Biochemist: The target is a DUF982 domain-containing protein from an unclassified Sinorhizobium, possibly just one domain of it. Its sequence is: MEDRKPFDPLTFETGRKPGEWRDIGNTADVALWLMQEWRGDPDGEAYQTALKVCLWVLDGQLPADDAREAFKAALKEAGLFFRE

The starting binder is an antibody Fv, with these heavy and light chains: VH: EVQLQQSGPELVQPGASVKISCKTSGYSITSHWMHWVKQSHGKSLEWIGGIFALVDFISYKQSFKDKATLTVDKSSSTAYMELNSLTSEDSAVYYCATLRLGYWGQGTLVTVSA VL: DILLTQSPAILSVSPGERVSFSCRASQSVGNRLHWFQQRINGSPRLLIEYTSTLVSGIPSRFSGSGSGTDFTLTINSVESEDIADYYCQQDYTFVHTFGSGTKLEIK

Folding the sequences together gives this model.
């Protein structure tokens, strides 16, 4: 439970098809999304930072809110919207 | 208490493969990086790669990408590294380490004889 | 990959002397620079994490400083048990690296 590192949820545009939105509320789910479902540029600086920060958070080195903020930056870089 | 116990020394022929185990206790093996480090005799430490099993993430140093394969067996709390196509340059002590490199195994000597 | 350059390769000092180990990174690693000790026939031991945080159980004569690309490990009064190799390591990127090491010898 705590090993997934939860944070206050956000809703984001998936980029898989128009109008598709998903909720996300923990760092493990963000990491899996970035690795498996991401539709943005995988060489993007904010994308790479988000994945790195997620792994640091999961490893107990940073607070979970840092993963949340890094994911928002990756979404912005990819032109994908989110709601808090 | 956190403990990492590695498998014993290996003496192998060139071209063979070896699989080194790292059995863990005292923490959740999936919730932290497991790292593998090479040290040739009289040489410095060289990071090989790491696996974060909770999210199935694996990272390798480029020079080891085709040499090493990292896995975790969650049910036995054991990490593995397989080295393939061994040459004399692979003769070294290999360490596993976890919890931000705060805990290390005792090392596994691999000797590749001609 | 981020290259960590340690200098000098060998330090030879007398007991009780102050000694400093240098580590330079090829690009900024923030504060994610860590120091390890390895005695002969031993596994590496973490001494300092995050540039300057002394790991529990490590003697207070060890300290770390620096930032970005330029880092220092210091032993303020060397003891004979400190004979070892010392390594810096970064985990800022997915590909971690170790420095080449500095050997400490006691005269």
């Amino acid at each position: 439970m705590e090993d997934r590192k939860p944070f206050d949820p956000l809703t984001f545009e998936t980029g898989r098809k128009p109008g598709e939105w998903r909720d996300i509320g923990n760092t493990a789910d963000v990491a899996l999304w970035l690795m498996q479902e991401w539709r943005g540029d995988p060489d993007g600086e904010a994308y790479q930072t988000a994945l790195k920060v997620c792994l640091w958070v999961l490893d107990g080195q940073l607070p979970a809110d840092d993963a949340r903020e890094a994911f928002k930056a990756a979404l912005k870089e990819a032109g994908l919207f989110f709601r808090e | 208490e956190v403990q990492l116990q590695q498998s014993g020394p290996e003496l192998v022929q060139p071209g063979a493969s070896v699989k080194i185990s790292c059995k863990t206790s005292g923490y959740s093996i999936t919730s932290h990086w497991m790292h593998w480090v090479k040290q040739s005799h009289g040489k410095s430490l060289e990071w090989i790669g790491g696996i974060f099993a909770l999210v199935d993430f694996i990272s390798y140093k480029q020079s080891f990408k085709d040499k090493a394969t990292l896995t975790v067996d969650k049910s036995s709390s054991t990490a593995y590294m397989e080295l393939n196509s061994l040459t004399s340059e692979d003769s070294a002590v290999y360490y596993c380490a976890t919890l931000r490199l705060g805990y290390w195994g005792q090392g596994t000597l691999v000797t590749v004889s001609a | 990959d981020i290259l960590l350059t340690q200098s000098p390769a060998i330090l030879s000092v007398s007991p009780g002397e102050r000694v400093s180990f240098s580590c330079r990174a090829s690009q900024s690693v923030g504060n994610r620079l860590h120091w390890f000790q390895q005695r002969i026939n031993g596994s590496p031991r973490l001494l300092i994490e995050y540039t300057s945080t002394l790991v529990s159980g490590i003697p207070s004569r060890f300290s770390g400083s620096g930032s970005g690309t330029d880092f220092t490990l210091t032993i303020n009064s060397v003891e004979s048990e400190d004979i070892a190799d010392y390594y810096c390591q970064q985990d800022y990127t997915f590909v971690h690296t170790f420095g080449s090491g500095t050997k400490l010898e006691i005269k």

Where do they meet?

Structural biologist: Every structure and outcome here is computed, so better or worse reflects a prediction, never a measured affinity. Numbering runs sequentially along each chain. The target offers a helical surface that includes Leu32, Met35, Leu51, Lys52, Leu55, Trp56, Leu58 and Asp59, with Asp3 and Gln61 in nearby loops. Heavy CDR-H1 reaches Asp3, Leu55 and Asp59, and CDR-H2 covers much of the hydrophobic patch. Heavy Arg100 and the light chain meet the stretch from Leu51 to Gln61. Each variant is compared with its parent, the best design so far.

Biochemist: Is heavy V55W a gain-of-affinity substitution?

Structural biologist: No, predicted affinity falls sharply. Heavy Val55, in CDR-H2, nestles among the target's Ala28, Leu32, Met35 and Leu58. With tryptophan, the complex cannot be placed reliably, so there are no new contacts to read. The indole is probably too large for a hollow that suits valine.

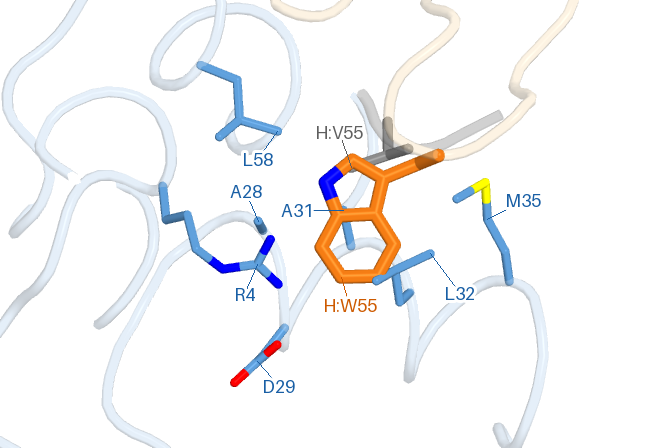
Heavy V55W laid onto the parent's pose near Ala28, Leu32, Met35 and Leu58, with the old side chain gray, the new one orange and target residues blue. Only one of the repeated predictions is pictured each time, with dashes for its possible hydrogen bonds; only those that persist from model to model count as bonds in the text.

Biochemist: Does heavy V55P with light R32L hold onto the target as well as before?

Structural biologist: No, it is predicted to hold on far less well, again without a trustworthy pose. Proline may distort CDR-H2. In CDR-L1, light Arg32 lies against the target's Trp56 and hydrogen-bonds to Gln61, a bond a leucine side chain cannot make. Either mutation could be responsible.

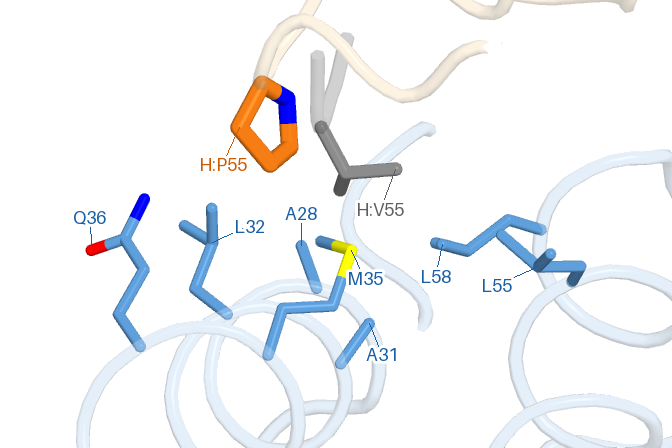
Heavy V55P laid onto the parent's pose, near the target's Ala28, Leu32, Met35 and Leu58.

Biochemist: Does binding survive heavy S28N/W33F intact?

Structural biologist: Yes, and it improves in the prediction. Both positions are in CDR-H1. Ser28 has no steady contact, whereas Asn28 hydrogen-bonds to the target's Asp3. Phe33 does what Trp33 does, resting against Leu55 and Asp59 with a backbone hydrogen bond to Asp59. The added bond is a tempting explanation, but the mutations arrive together, so neither earns sole credit. Both pass into the new parent.

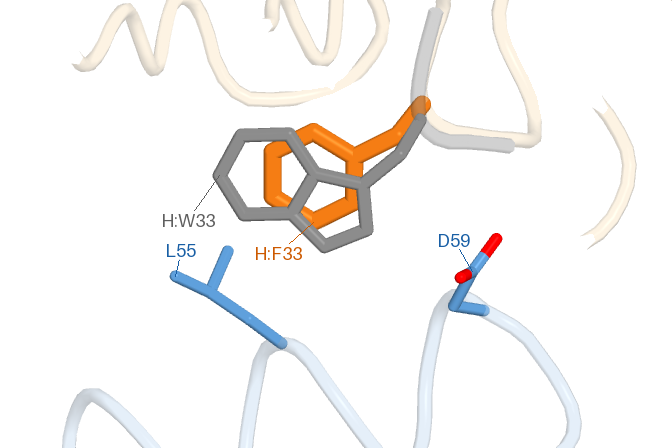
Heavy W33F beside the target's Leu55 and Asp59.

Biochemist: Is heavy S31T/F33L a gain in affinity?

Structural biologist: No, it reduces predicted affinity. Heavy Thr31 still touches the target's Asp3 but loses serine's hydrogen bond. Leu33 only grazes Asp59, giving up Leu55 and the backbone bond. Heavy Asn28 and Leu54 also let go of Asp3, and light Tyr92 leaves Trp56, while heavy Arg100 gains contact with Asp59. The interface seems to loosen broadly, though I cannot divide the blame.

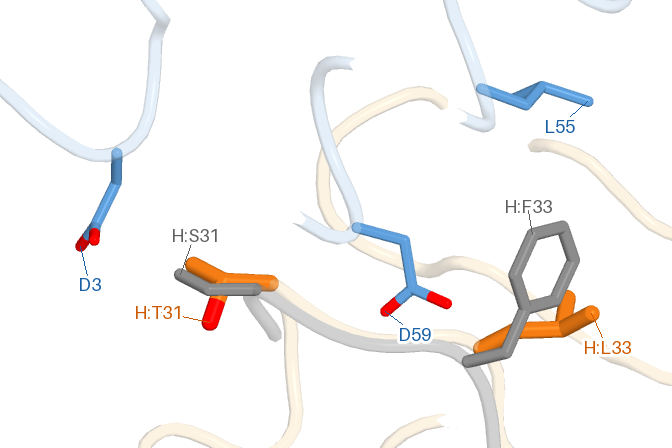
Heavy S31T/F33L with the target's Asp3, Leu55 and Asp59.

Biochemist: Does the heavy V55F variant hold on as well as its parent?

Structural biologist: No, its predicted hold is much weaker, and no dependable pose emerges. In this parent, valine touches the target's Ala31 as well as Ala28, Leu32, Met35 and Leu58. Phenylalanine is hydrophobic too, so taken with tryptophan, the result suggests that size and shape govern this spot.

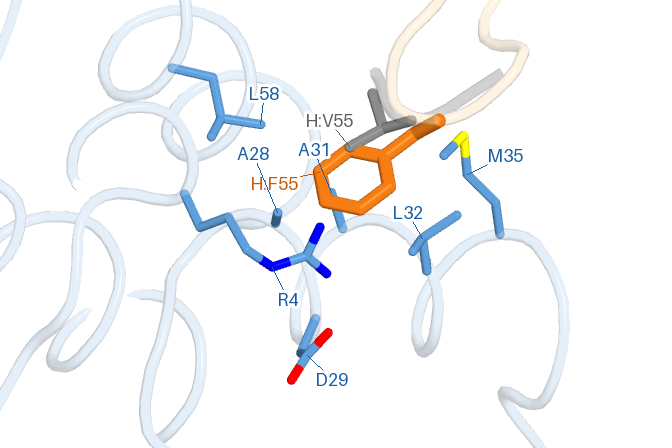
Heavy V55F laid onto the parent's pose, among the target's Ala28, Ala31, Leu32, Met35 and Leu58.

Biochemist: Does binding come through light F94S intact?

Structural biologist: No, modelled binding weakens greatly. Light Phe94, in CDR-L3, spreads its ring across the target's Leu51, Lys52 and Leu55. Serine keeps no steady contact, and heavy Phe33 stops resting against Asp59. A small hydroxyl side chain presumably leaves that largely nonpolar surface uncovered.

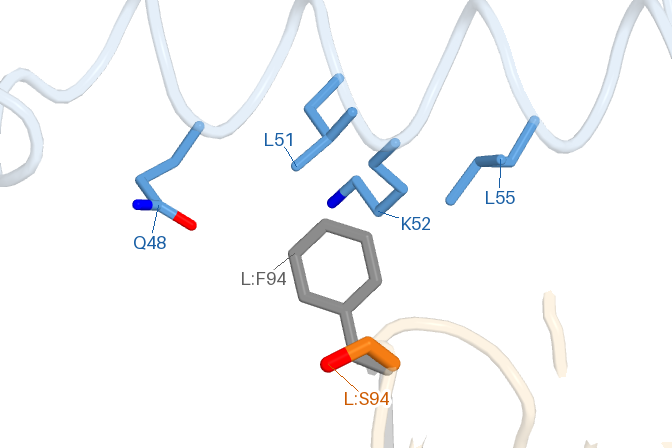
Light F94S near the target's Gln48, Leu51, Lys52 and Leu55.

Biochemist: Is light Y92D a gain-of-affinity substitution?

Structural biologist: Yes, predicted affinity improves. Light Tyr92, also in CDR-L3, leans on the target's Trp56 and hydrogen-bonds to Lys52 through its own backbone. Aspartate keeps the bond but gives up Trp56, and heavy Val55 loses Ala31. Those contacts do not explain a gain. A negative charge near Lys52 may help, although no salt bridge appears. Asp92 joins the parent.

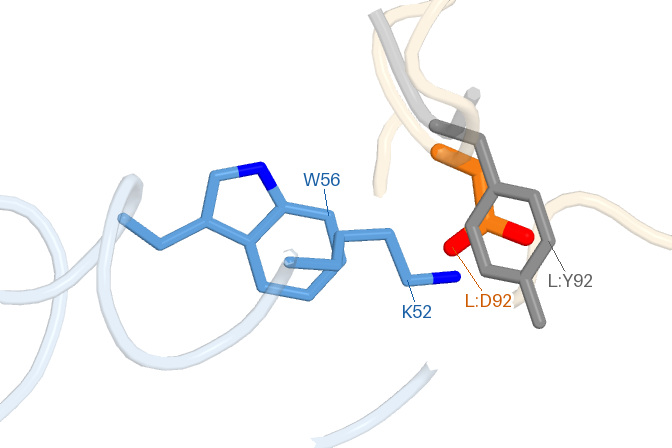
Light Y92D beside the target's Lys52 and Trp56.

Biochemist: Does heavy F57K still hold onto the target as well?

Structural biologist: No, it is expected to hold on far less well. Heavy Phe57, in CDR-H2, lies against the target's Met35 and Leu55. Lysine reaches the same residues, but heavy Phe33 loses both its packing and its backbone bond at Asp59. A flexible, charged chain is probably a poor replacement for a ring on this hydrophobic surface, even with the same neighbors.

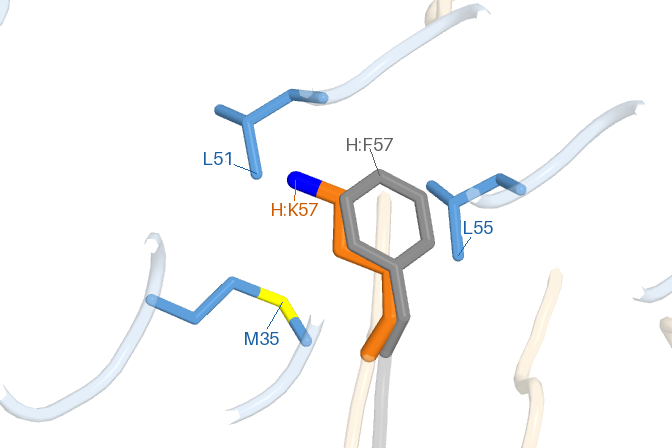
Heavy F57K near the target's Met35, Leu51 and Leu55.

Biochemist: Does binding survive light R32H/F94V?

Structural biologist: No, it weakens markedly in the model. Light His32 keeps the target's Trp56 but lacks arginine's hydrogen bond to Gln61. Val94 merely brushes Leu55 and leaves Leu51 and Lys52. Heavy His32 also loses its bond to the backbone of Asp59. Both replacements are shorter, and either could account for the drop.

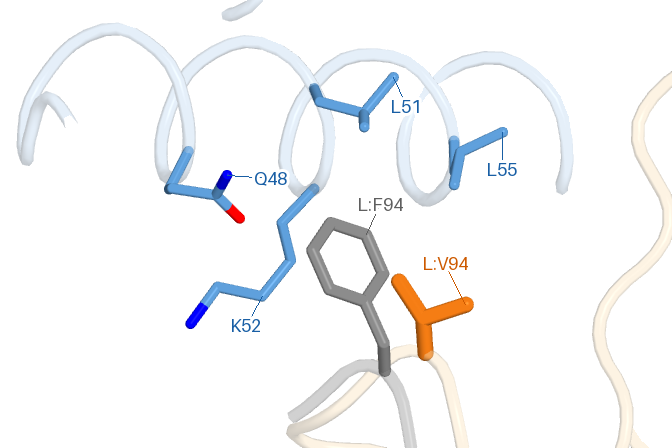
Light F94V near the target's Leu51, Lys52 and Leu55.

Biochemist: Does heavy L54T bring a gain in affinity?

Structural biologist: No, computed affinity drops steeply. Heavy Leu54, in CDR-H2, rests against the target's Asp3. With threonine the pose shifts, and the residue meets Gln48 instead. Heavy Asn28 and Ser31 both lose their hydrogen bonds to Asp3. I infer that a larger nonpolar side chain here helps keep that target loop against CDR-H1.

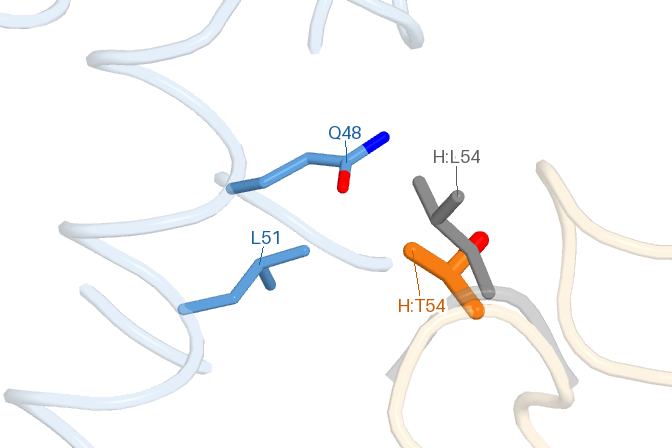
Heavy L54T near the target's Gln48 and Leu51, with the parent laid onto the new pose.

Biochemist: Does heavy S31H/F33Y hold on as well as before?

Structural biologist: No, the predicted hold is weaker, and the antibody docks differently. Heavy His31 meets the target's Pro42 instead of Asp3, and Tyr33 meets Met35 instead of Leu55 and Asp59. The extra bulk may not suit the original arrangement, but the pair cannot be separated.

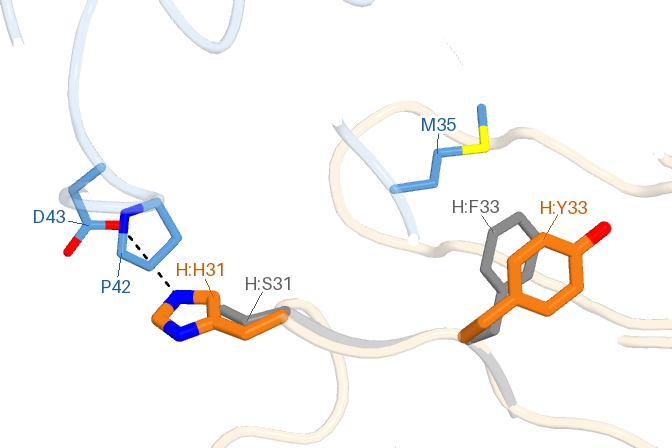
Heavy S31H/F33Y near the target's Met35, Pro42 and Asp43, with the parent laid onto the new pose.

Biochemist: Does binding survive heavy F33W intact?

Structural biologist: No, predicted binding weakens. This restores the starting residue, yet the pose changes, with heavy Trp33 against the target's Met35 and Gln36 rather than Leu55 and Asp59. Phenylalanine is therefore preferred in this parent. Tryptophan does reach Leu55 and Asp59 in the starting design, so its effect seems to depend on the surrounding mutations.

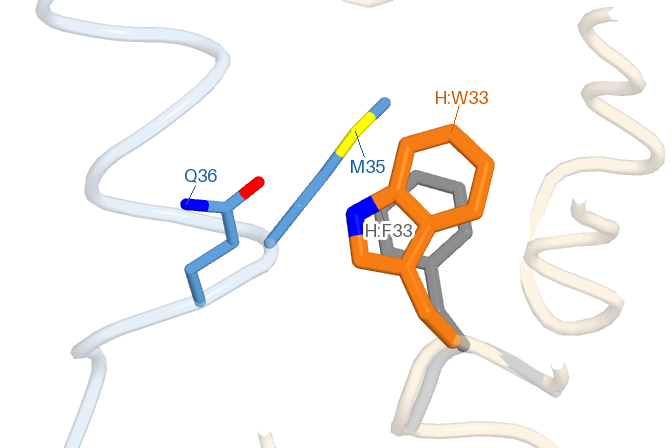
Heavy F33W beside the target's Met35 and Gln36, with the parent laid onto the new pose.

Biochemist: Is light F94Q a gain-of-affinity substitution?

Structural biologist: No, it greatly reduces predicted affinity. Glutamine only skims the target's Leu51, Lys52 and Leu55, which phenylalanine covers, and heavy His32 loses its bond to the Asp59 backbone. Reach alone seems insufficient without a broad nonpolar face.

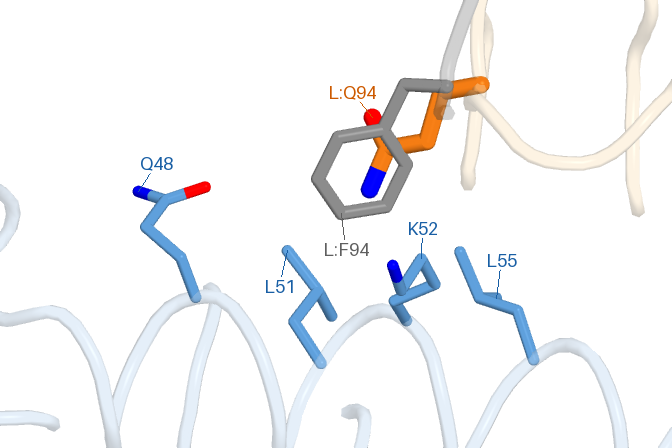
Light F94Q beside the target's Leu51, Lys52 and Leu55.

Biochemist: Does the light F94E variant keep the parent's hold?

Structural biologist: No, it holds on much less well in the prediction. One might expect glutamate to pair with the target's Lys52, but it finds no steady partner, and the antibody adopts another pose. Like the other replacements at light 94, it apparently cannot stand in for the ring over Leu51 and Leu55.

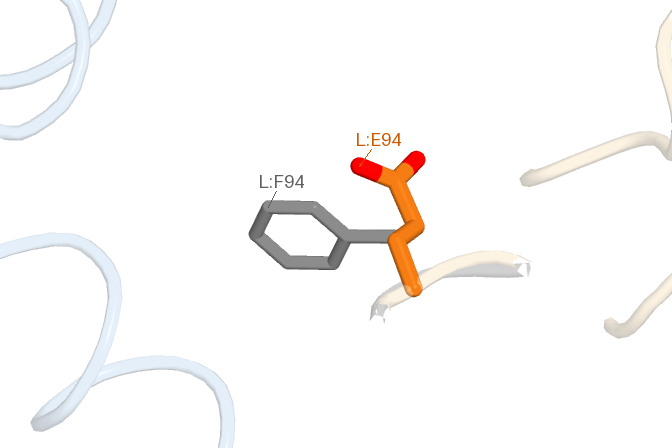
Light F94E, with the parent laid onto the new pose and no target residue close enough to draw.

Biochemist: Does binding come through light D92I intact?

Structural biologist: No, modelled binding weakens sharply. The backbone bond to the target's Lys52 remains, and heavy Val55 even regains Ala31, so the contacts leave this unexplained. Aspartate outperforms both tyrosine and isoleucine, which would fit a preference for negative charge here.

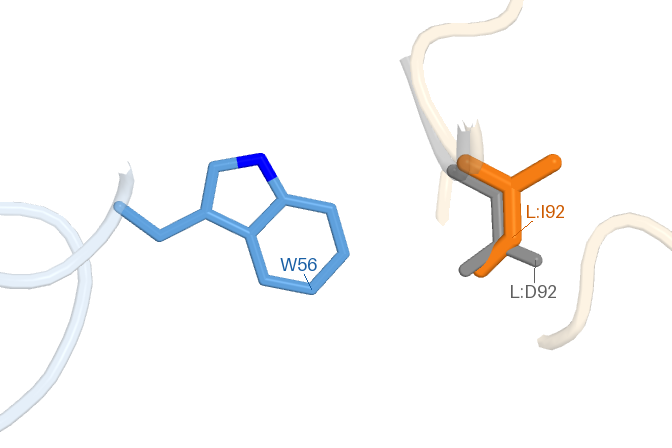
Light D92I near the target's Trp56.

Biochemist: Is heavy F52L a gain in affinity?

Structural biologist: Yes, predicted affinity improves. Heavy Phe52, in CDR-H2, touches the target's Leu58 and Asp59, while leucine keeps only Leu58. Perhaps the smaller side chain preserves the hydrophobic contact while crowding the charged Asp59 less, but the contacts alone show no reason for a gain. Leu52 is carried into the parent.

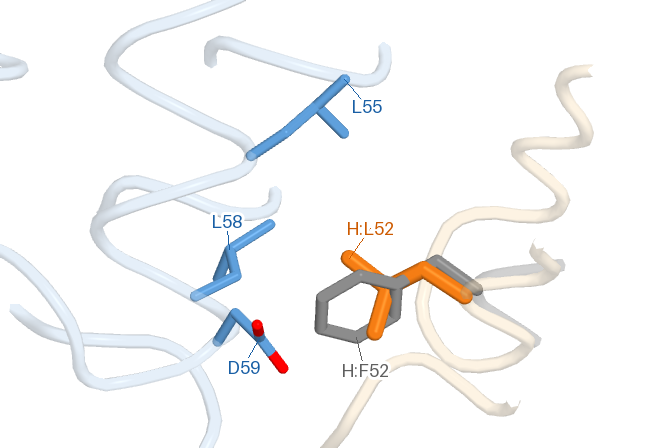
Heavy F52L near the target's Leu55, Leu58 and Asp59.

Biochemist: Does light H96F hold onto the target as well as before?

Structural biologist: No, it is predicted to hold on less well. Neither residue at this CDR-L3 position makes steady contact with the target. Nearby light Phe94, however, trades Leu51 for Trp56. The effect is probably indirect, through the way the loop presents that ring.

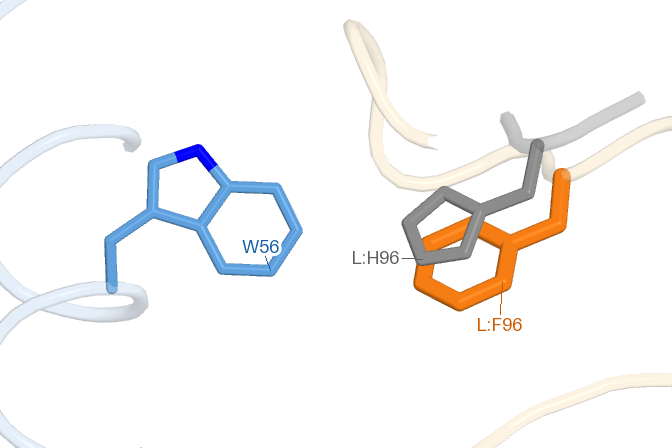
Light H96F with the target's Trp56.

Biochemist: Does binding survive heavy L54I intact?

Structural biologist: Yes, predicted binding is about the same. Heavy Ile54 keeps the target's Asp3 and adds Arg4, while heavy Leu52 picks up Leu55. Unlike threonine, isoleucine retains leucine's size and nonpolar character, which may be what matters. The extra contacts bring no clear advantage, so the parent keeps Leu54.

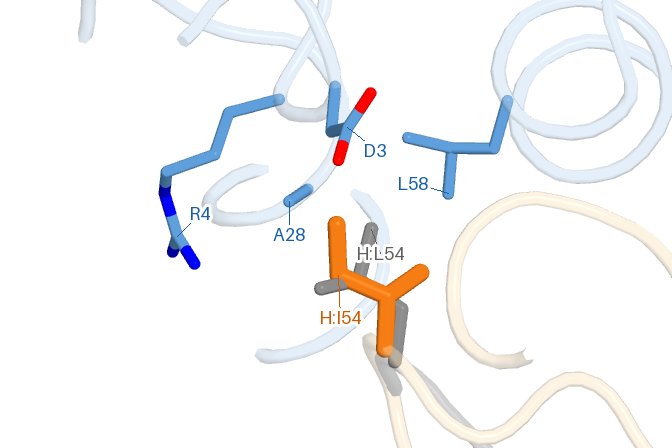
Heavy L54I near the target's Asp3, Arg4, Ala28 and Leu58.

Biochemist: Which design is best overall?

Structural biologist: The one carrying heavy S28N/W33F/F52L and light Y92D. It is predicted to bind far better than the start, with a confidently modelled interface. Its sequences are: VH: EVQLQQSGPELVQPGASVKISCKTSGYNITSHFMHWVKQSHGKSLEWIGGILALVDFISYKQSFKDKATLTVDKSSSTAYMELNSLTSEDSAVYYCATLRLGYWGQGTLVTVSA VL: DILLTQSPAILSVSPGERVSFSCRASQSVGNRLHWFQQRINGSPRLLIEYTSTLVSGIPSRFSGSGSGTDFTLTINSVESEDIADYYCQQDDTFVHTFGSGTKLEIK

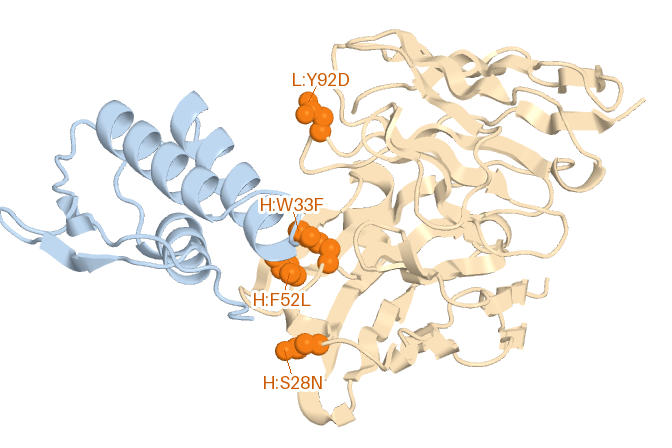
The whole final complex, with the target pale blue, the binder pale orange and side chains that differ from the start as orange spheres.

Biochemist: What does this target want from a binder?

Structural biologist: The predictions favor nonpolar side chains fitted closely to its helices. That means compact heavy Val55 among Ala28, Leu32, Met35 and Leu58, and heavy Leu52 against Leu58. Phenylalanines suit the surface around Leu55: heavy 33 toward Asp59, heavy 57 toward Met35, and light 94 across Leu51 and Lys52.

Around that core, they favor aspartate at light 92 near Lys52, and leucine or isoleucine at heavy 54 beside Asp3. The best model also has hydrogen bonds from heavy Asn28 and Ser31 to Asp3, from heavy His32 and the Phe33 backbone to Asp59, and from light Arg32 and Tyr50 to Gln61, though their separate contributions are untested.

They argue against aromatic bulk at heavy 55, lysine at heavy 57, threonine at heavy 54, small or polar residues at light 94, isoleucine at light 92 and phenylalanine at light 96. Here, a well-matched side chain appears to matter more than added contacts.